A phenylalanine sits in the middle of a largely greasy helical face on this target, an ArsR-type helix-turn-helix domain protein from Micrococcales. A 70-residue helical minibinder is designed to cover that face.

Target sequence: MDTVRIVDLTAIFAALANPKRRRILASLREPERHYQPNPGIDMREMGVCVSQVSAHLGVSAATASQFLAQLRDVGLLTSQRIGKFTYYQRNDQQVQAVADAVQSSI

Starting binder: MDEDEEEIDRLLAAIFKILKEAAKNGGGLDKDLLKEIAEQFKEVFEENKSPASEEMFKEFMAWIKEFSEE

A model of the two together, with the target as the first chain:
Amino acid sequence: MDTVRIVDLTAIFAALANPKRRRILASLREPERHYQPNPGIDMREMGVCVSQVSAHLGVSAATASQFLAQLRDVGLLTSQRIGKFTYYQRNDQQVQAVADAVQSSI
Amino acid sequence: MDEDEEEIDRLLAAIFKILKEAAKNGGGLDKDLLKEIAEQFKEVFEENKSPASEEMFKEFMAWIKEFSEE
């Protein structure tokens, strides 16, 4: 059973310090409530792409891509390539691990 | 405000509390990282004026002041 270390919490805190990055993570719990689906893509099973996030947040594609990478780099999102685009999903296992670590440390 | 967003905001606040305690016990936090975090929290307060965000902002600024004192 993996535990989240203090140094990992620092990186996770930095990734979540931006409110728009928090909105991405929150929205991906139930992406069908927040995003317009692409044909043939099951957002819950496959995720959302950069352009969907760009539209949702009202930011440039470059900014949306950077936000998604920052969340992925600390393990809060996973990604997969489908065709020519990368799709991102919430990593529920890591989110739960962070929540468990927080409860254990308090 | 969306309930999912509030849940993530509460998680962030809990992580912040843990990091503050770790820093007081000699945990090495990077000053460049703290500066980035401070800028982001300033944006949160200015963009989202709520009792929760204001409380987090005040606590964060107090924490930063402790680190900036030499």

The structures and binding effects that follow are a prediction model's educated guesses, and none has been measured.

That phenylalanine is the target's Phe13, and the binder's first two helices close around it. The first helix also runs across the target's Leu9, Val98 and Val102, with its acidic start near the target's Arg22, Arg23 and Arg29. Each candidate is compared with the parent sequence, the best design up to that point, and its edits carry forward only if it comes out ahead.

## Candidate 1: Leu11

When leucine 11 to tyrosine is introduced into the parent sequence, predicted binding is weakened. The binder's Leu11 lies against the target's Val98, Ala99 and Val102, while the tyrosine variant cannot be placed with confidence. A large, rigid ring tipped with a hydroxyl probably fits this nonpolar patch less well than leucine does.

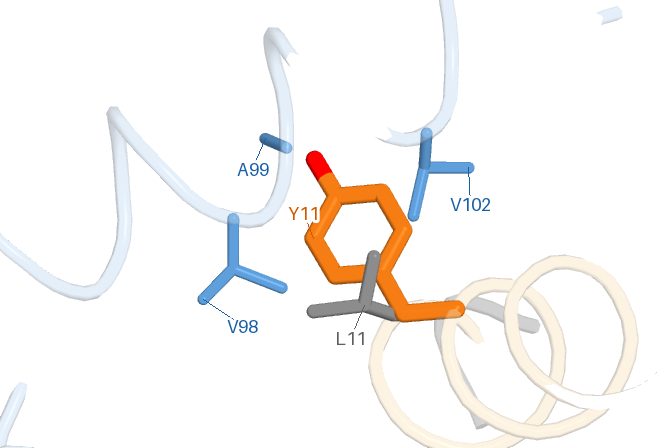
Leucine 11 to tyrosine beside the target's Val98, Ala99 and Val102, with the old side chain in gray, the new one in orange and target residues in blue. Only one of the repeated predictions is pictured each time, with dashes for its possible hydrogen bonds; only those that persist from model to model count as bonds in the text.

## Candidate 2: Leu11 and Phe41

Introduced together, leucine 11 to valine and phenylalanine 41 to tyrosine give a predicted affinity that is compromised. No reliable complex emerges. Valine may be too short for the patch that Leu11 covers, and tyrosine adds a hydroxyl where the binder's Phe41 meets the target's Phe13 and Ala17. Either could be responsible.

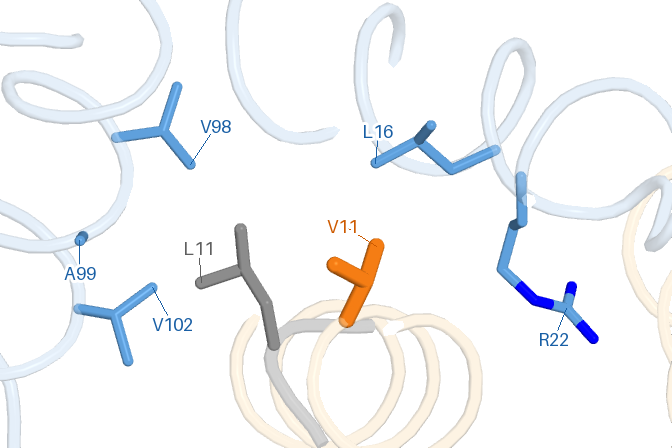
Leucine 11 to valine, laid onto the earlier pose, near the target's Val98, Ala99 and Val102.

## Candidate 3: Leu11, Leu19 and Leu33

The next variant combines leucine 11 to isoleucine, leucine 19 to valine and leucine 33 to threonine, and it is predicted to bind less strongly than the parent sequence. Its placement is uncertain. In the parent, Leu19 rests on the target's Leu9, Thr10 and Phe13, and Leu33 on the target's Thr10 and Ala14. All three replacements branch close to the backbone, which may spoil packing and suit a helix less well.

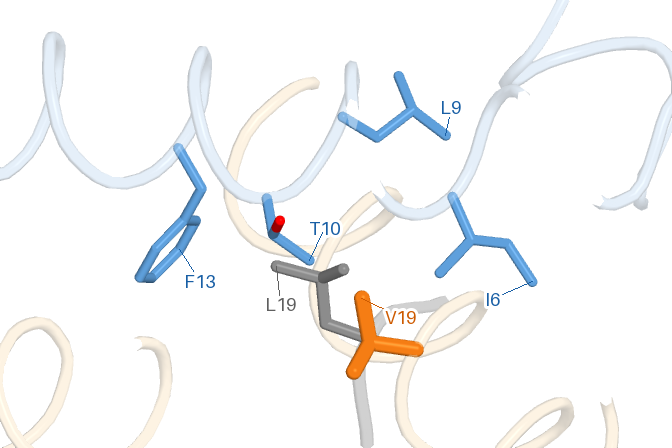
Leucine 19 to valine among the target's Ile6, Leu9, Thr10 and Phe13.

## Candidate 4: Ile15 and Leu33

Compared with the parent sequence, the binder carrying isoleucine 15 to glycine and leucine 33 to alanine shows a loss of predicted affinity. The binder's Ile15 fills the space between the target's Leu9, Phe13 and Val98. Glycine removes that side chain and loosens the helix, while alanine trims the second helix's contact surface. The lost nonpolar bulk plausibly explains why the model finds no convincing arrangement.

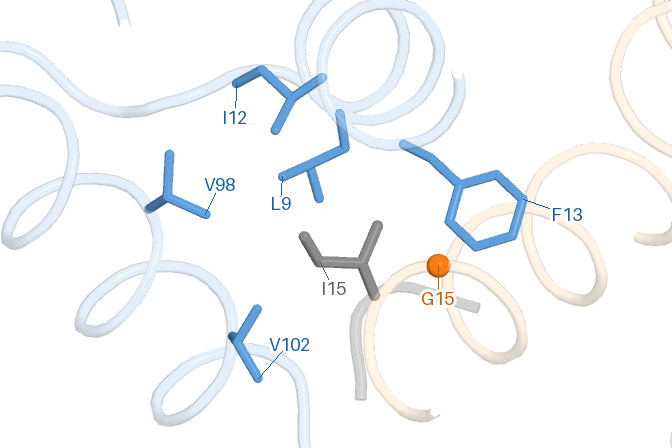
Isoleucine 15 to glycine, laid onto the earlier pose, facing the target's Leu9, Phe13 and Val98.

## Candidate 5: Asp4

Against the target, the aspartate 4 to glutamate variant is predicted to perform worse than the parent sequence. The binder's Asp4 touches the target's Ala26 and forms a salt bridge with its Arg29, close to its like-charged Glu30. Glutamate keeps the charge but reaches farther, perhaps toward that repulsion. Without a trustworthy structure for the variant, this remains a guess.

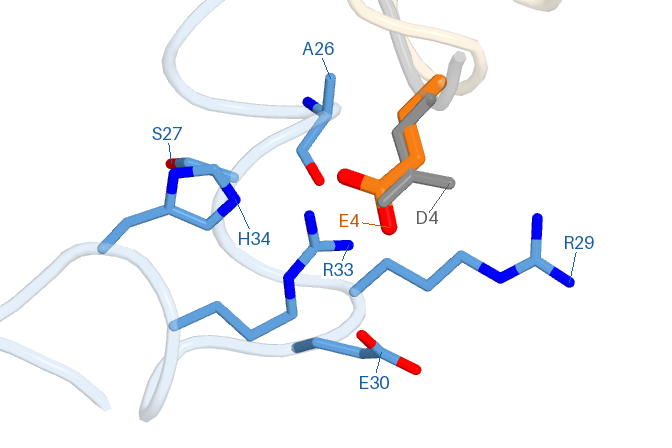
Aspartate 4 to glutamate near the target's Ala26, Arg29 and Glu30.

## Candidate 6: Asp2, Ala14 and Leu19

When aspartate 2 to glutamate, alanine 14 to serine and leucine 19 to isoleucine enter the parent sequence, modelled binding is weakened. The binder's Asp2 only grazes the target's His34, so suspicion falls more on the other edits. Serine puts a hydroxyl against the target's Val102, and isoleucine reshapes a contact with its Phe13. The complex is too poorly defined to separate these effects.

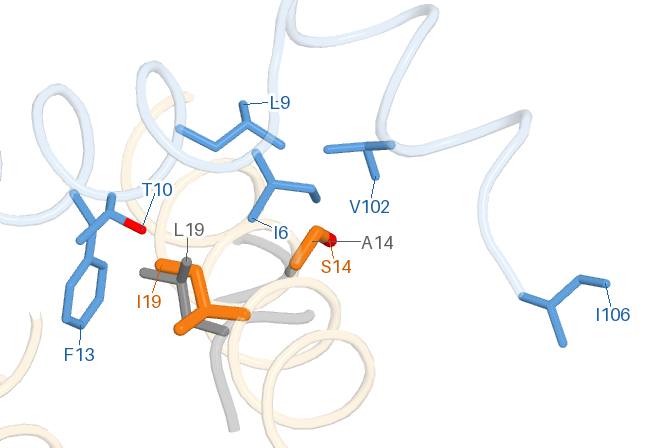
Leucine 19 to isoleucine and alanine 14 to serine, with the target's Leu9, Thr10, Phe13 and Val102.

## Candidate 7: Ile18

Introduced into the binder, isoleucine 18 to valine gives a predicted affinity that is improved. Isoleucine touches the target's Leu9, Val102 and Ser105, whereas valine keeps the two nonpolar partners and lets go of the serine. Dropping one carbon may relieve crowding at this edge of the site and let the helix settle. Val18 joins the parent sequence.

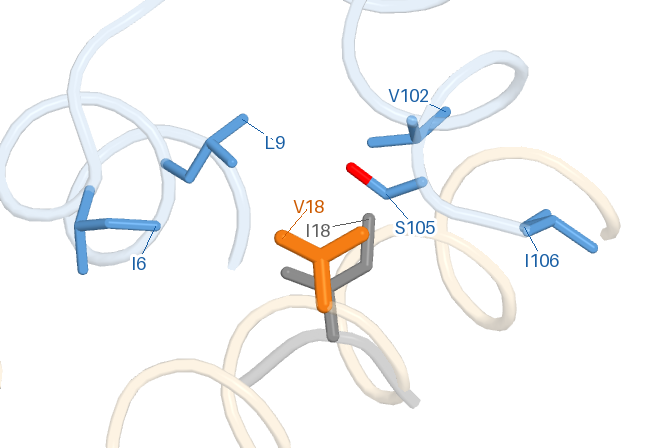
Isoleucine 18 to valine beside the target's Leu9, Val102 and Ser105.

## Candidate 8: Asp4 and Glu47

With aspartate 4 to glycine and glutamate 47 to aspartate, the variant is expected to bind about as strongly as the parent sequence. Glycine gives up the salt bridge and only brushes the target's Ala26 and Arg29. Binder position 47 has no lasting contact in either form, and the binder's Gln40 slips off the target's Ala17. The salt bridge therefore looks dispensable here, as exposed ion pairs often are. Neither edit is kept.

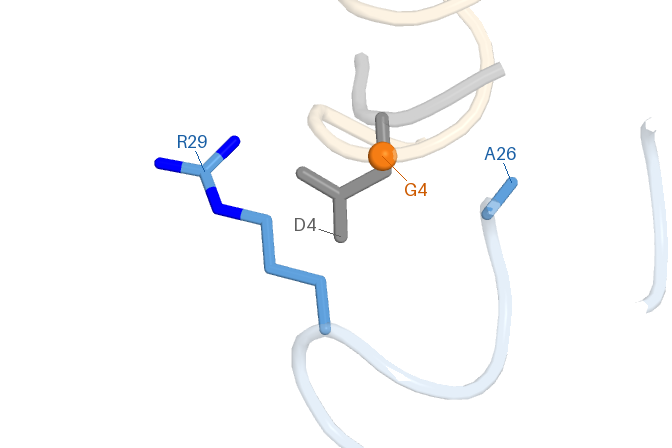
Aspartate 4 to glycine opposite the target's Ala26 and Arg29.

## Candidate 9: Glu36 and Glu43

Relative to the parent sequence, the binder carrying glutamate 36 to tryptophan and glutamate 43 to tyrosine shows a large loss of predicted affinity. The binder's Glu36 has no stable partner on the target, and its Glu43 just skims the target's Asn18, so lost contacts hardly explain the result. Two bulky aromatics may crowd the rim, or the missing charges may matter. The model cannot settle on a binding mode.

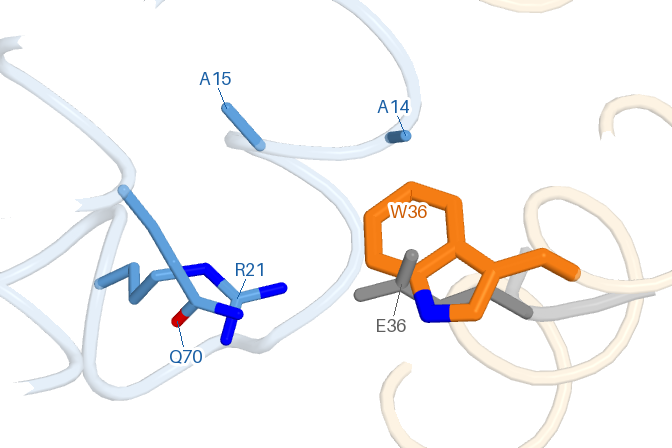
Glutamate 36 to tryptophan, laid onto the earlier pose, near the target's Ala14, Arg21 and Gln70.

## Candidate 10: Glu36

Against the target, the glutamate 36 to leucine variant is predicted to perform worse than the parent sequence. Again the pose is uncertain, and no direct contact accounts for the drop. Both leucine and tryptophan replace an acid with a hydrophobic group, so this binder position may prefer a polar residue, perhaps because the target's Arg21 is nearby.

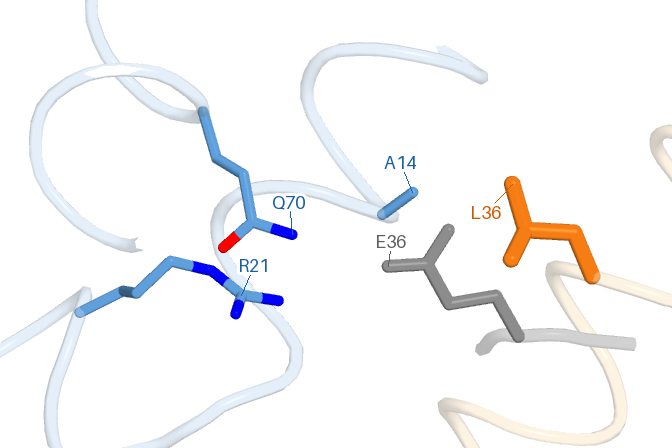
Glutamate 36 to leucine, laid onto the earlier pose, with the target's Ala14, Arg21 and Gln70.

## Candidate 11: Glu5 and Leu19

When glutamate 5 to proline and leucine 19 to methionine are introduced, predicted binding is sharply weakened. No dependable structure results. Proline could distort the start of the binder's first helix, where Glu5 touches the target's Ala26. Methionine swaps in a more flexible chain against the target's Leu9, Thr10 and Phe13. Leu19 is never edited alone in these candidates, so its share is unclear.

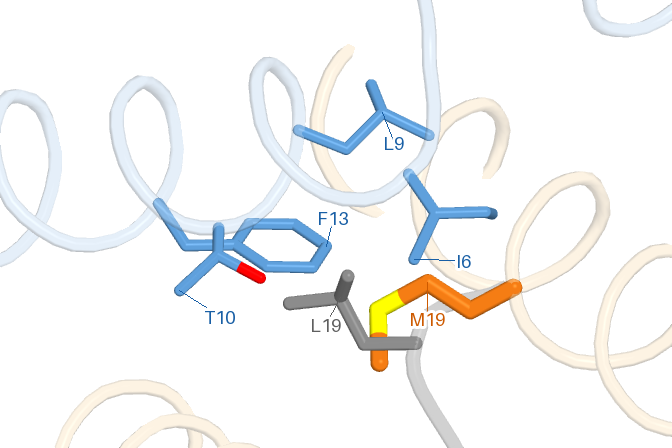
Leucine 19 to methionine against the target's Leu9, Thr10 and Phe13.

## Candidate 12: Asp4, Leu12 and Ile37

Together, aspartate 4 to glutamate, leucine 12 to glutamine and isoleucine 37 to arginine give a modelled affinity that is severely compromised. The first edit is already unfavorable alone in an earlier parent. The binder's Leu12 covers the target's Phe13, Leu16 and Arg22, and its Ile37 covers the target's Phe13 and Ala14. Burying an amide and a positive charge beside that ring is probably costly, and the variant has no credible docked position.

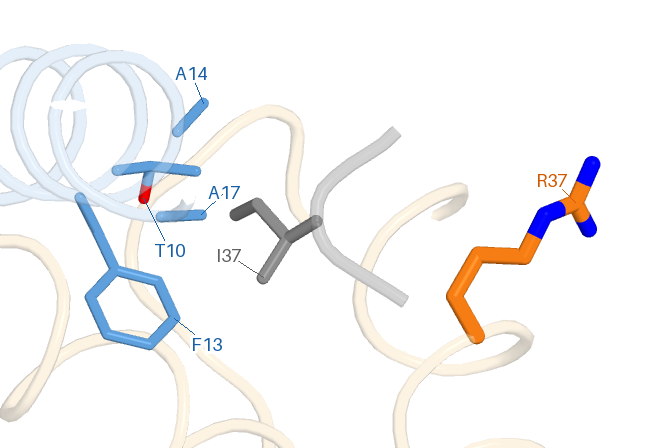
Isoleucine 37 to arginine, laid onto the earlier pose, near the target's Phe13, Ala14 and Ala17.

## Candidate 13: Gln40

The glutamine 40 to asparagine variant is predicted to bind about as strongly as the parent sequence. Glutamine touches the target's Ala17 and hydrogen bonds to its Asn18, and the shorter asparagine holds neither. Meanwhile the binder's Leu29, Ile37 and Phe41 pick up the target's Ile6, Thr10 and Ala17, respectively. That packing may compensate, or the hydrogen bond may be worth little. The parent keeps Gln40.

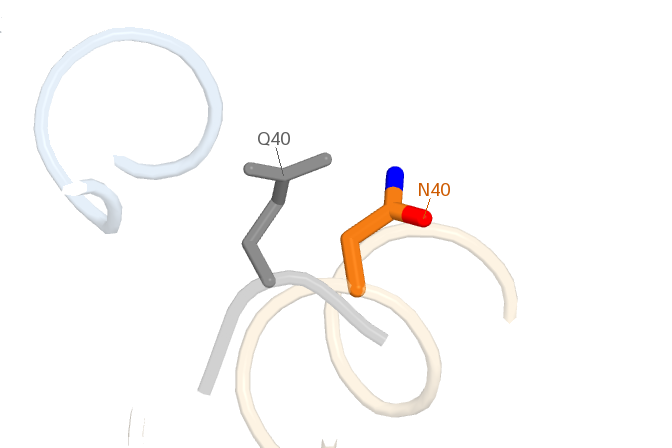
Glutamine 40 to asparagine, with the old binder laid onto the new pose and no target residue close enough to draw.

## Candidate 14: Ile8, Asp9 and Glu21

Compared with the parent sequence, the binder carrying isoleucine 8 to leucine, aspartate 9 to phenylalanine and glutamate 21 to lysine shows a gain in predicted affinity. Leu8 keeps isoleucine's contacts with the target's Arg22, Leu25 and Ala26. Phe9 gives up a salt bridge to that arginine and only brushes it. Lys21 adds a hydrogen bond to the backbone of the target's Ser105, where glutamate has no steady partner.

The surroundings shift too. The binder's Leu12 trades the target's Arg22 for Ala17, and the binder's Met56 reaches the target's Phe13. The binder's Glu5 and Ala14 leave the target's Ala26 and Val102. The new hydrogen bond and the repacking are both plausible contributors, but no single edit can take the credit. All three carry forward.

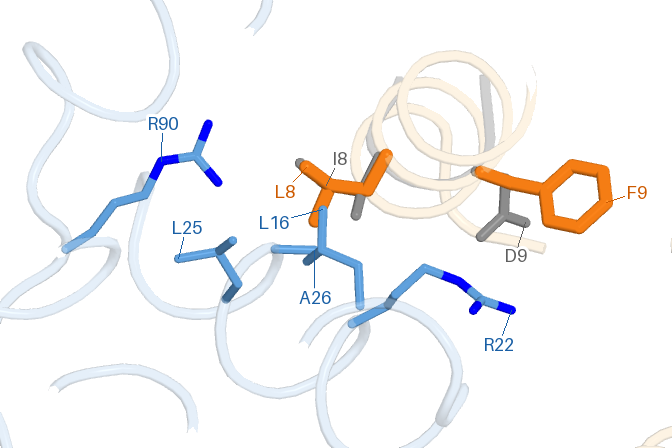
Isoleucine 8 to leucine and aspartate 9 to phenylalanine, with the target's Arg22, Leu25 and Ala26.

## Candidate 15: Asp30

Against the target, the aspartate 30 to threonine variant is predicted to perform worse than the parent sequence. Neither residue makes a steady contact from this binder loop, and the binder's Ile37 even gains one with the target's Thr10. The contacts do not explain the loss. Aspartate often caps the start of a helix, so the effect may lie within the binder.

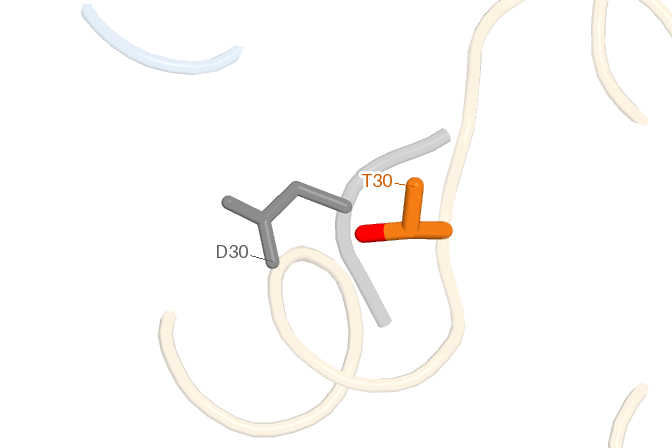
Aspartate 30 to threonine, with no target residue near enough to be drawn.

## Candidate 16: Ile15 and Gly28

When isoleucine 15 to threonine and glycine 28 to leucine are introduced, computed binding is greatly weakened. Threonine brings a hydroxyl into the nonpolar space among the target's Leu9, Phe13 and Val98. The binder's Gly28, which grazes the target's Ile6 and Val7, sits in a loop that may need its flexibility. Either edit could explain why the complex becomes ill-defined.

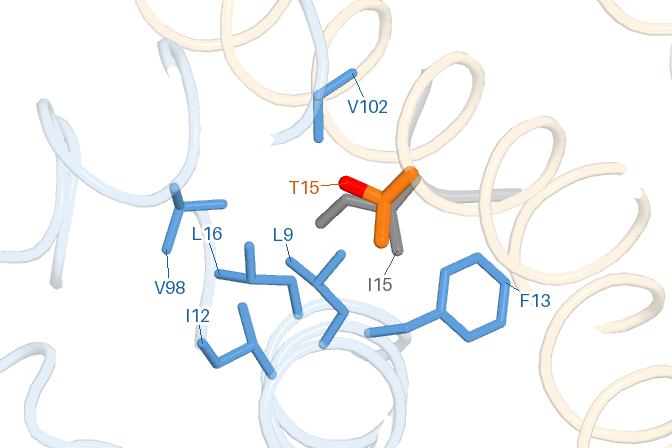
Isoleucine 15 to threonine among the target's Leu9, Phe13 and Val98.

## Candidate 17: Ile15 and Ile37

Introduced into the binder, isoleucine 15 to leucine and isoleucine 37 to valine give a predicted affinity that is improved. Leu15 retains the target's Leu9, Phe13 and Val98 and also reaches its Val102. The smaller Val37 stays on the target's Ala14 but leaves its Phe13, which the binder's Leu34 now touches. Both edits preserve nonpolar chemistry and may let the helices fit more snugly. Both enter the parent sequence.

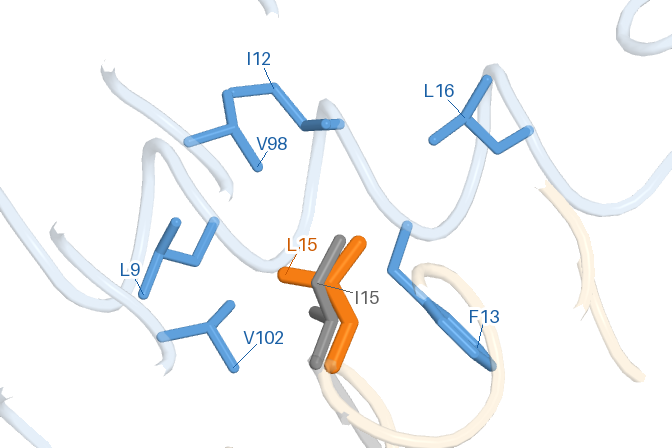
Isoleucine 15 to leucine with the target's Leu9, Phe13, Val98 and Val102.

## Candidate 18: Glu5, Glu7 and Phe60

This variant combines glutamate 5 to isoleucine, glutamate 7 to tyrosine and phenylalanine 60 to glutamate, and it is expected to bind far less strongly than the parent sequence. It cannot be positioned reliably. The binder's Glu5 lies on the target's Arg23 and Ala26, and its Glu7 pairs with the target's Arg29. Phe60 reaches from the binder's third helix to the target's Phe13, so a charge there could upset both fold and interface, though the edits cannot be separated.

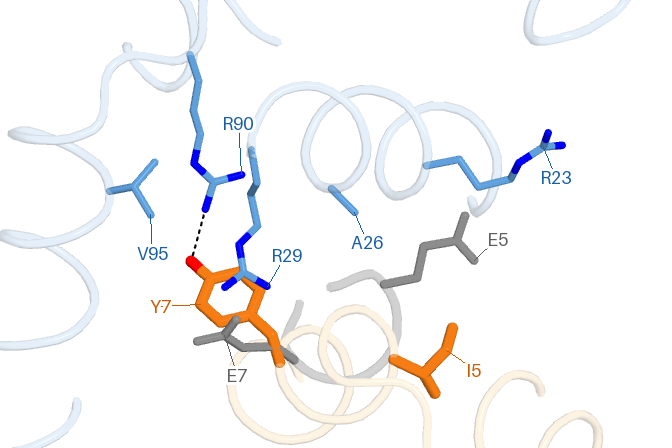
Glutamate 7 to tyrosine and glutamate 5 to isoleucine near the target's Arg23, Ala26 and Arg29.

## Candidate 19: Leu15 and Gly27

Compared with the parent sequence, the binder carrying leucine 15 to isoleucine and glycine 27 to glutamate shows a gain in predicted affinity. The restored Ile15 keeps the target's Leu9, Phe13 and Val98 but loses its Val102. Glu27 lightly touches the target's Ile6, where glycine has no steady contact. The binder's Val37 now meets the target's Phe13, and its Glu7 loses the salt bridge to the target's Arg29.

These contacts offer no clear cause. Since swaps in both directions at position 15 accompany predicted gains, either isoleucine or leucine seems acceptable there. Both edits are kept.

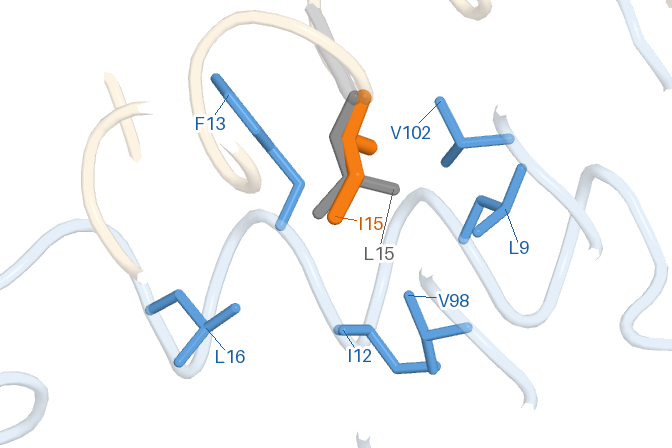
Leucine 15 to isoleucine beside the target's Leu9, Phe13, Val98 and Val102.

## The resulting design

Candidate 19 is the best overall, with a confidently modelled interface and far better predicted binding than the starting design. It differs from the start at Leu8, Phe9, Val18, Lys21, Glu27 and Val37.

Final binder: MDEDEEELFRLLAAIFKVLKKAAKNGEGLDKDLLKEVAEQFKEVFEENKSPASEEMFKEFMAWIKEFSEE

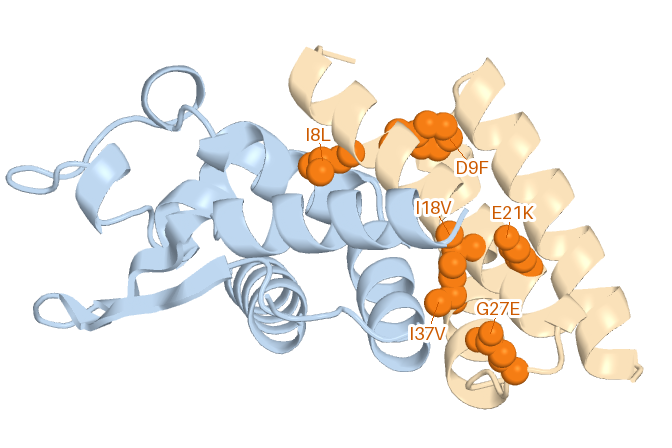
The final complex, with the target in pale blue, the binder in pale orange and the side chains that differ from the start as orange spheres.

## What this target wants

The predictions favor a nonpolar enclosure around the target's Phe13, built from the binder's Leu12, Ile15, Phe16, Leu19, Leu34, Val37, Phe41, Met56 and Phe60. Around it they favor medium aliphatic side chains: Leu8 on the target's Leu25 and Ala26, Leu11 on its Val98 and Ala99, and Leu33 on its Thr10 and Ala14. Binder position 15 takes isoleucine or leucine, and position 18, beside the target's Val102, does better with valine than isoleucine.

At the rim, the favored design has Lys21 bonding to the backbone of the target's Ser105, and Asp4 and Glu5 facing the target's Arg29 and Arg23. Individual salt bridges and hydrogen bonds appear negotiable, since several are lost with no net predicted penalty.

The predictions argue against tyrosine at binder position 11, glutamate at 4, threonine at 30 and hydrophobic replacements for Glu36. With less certainty, because those edits come in groups, they also argue against proline in the first helix and against glycine, polar groups or charges in the packing around the target's Phe13.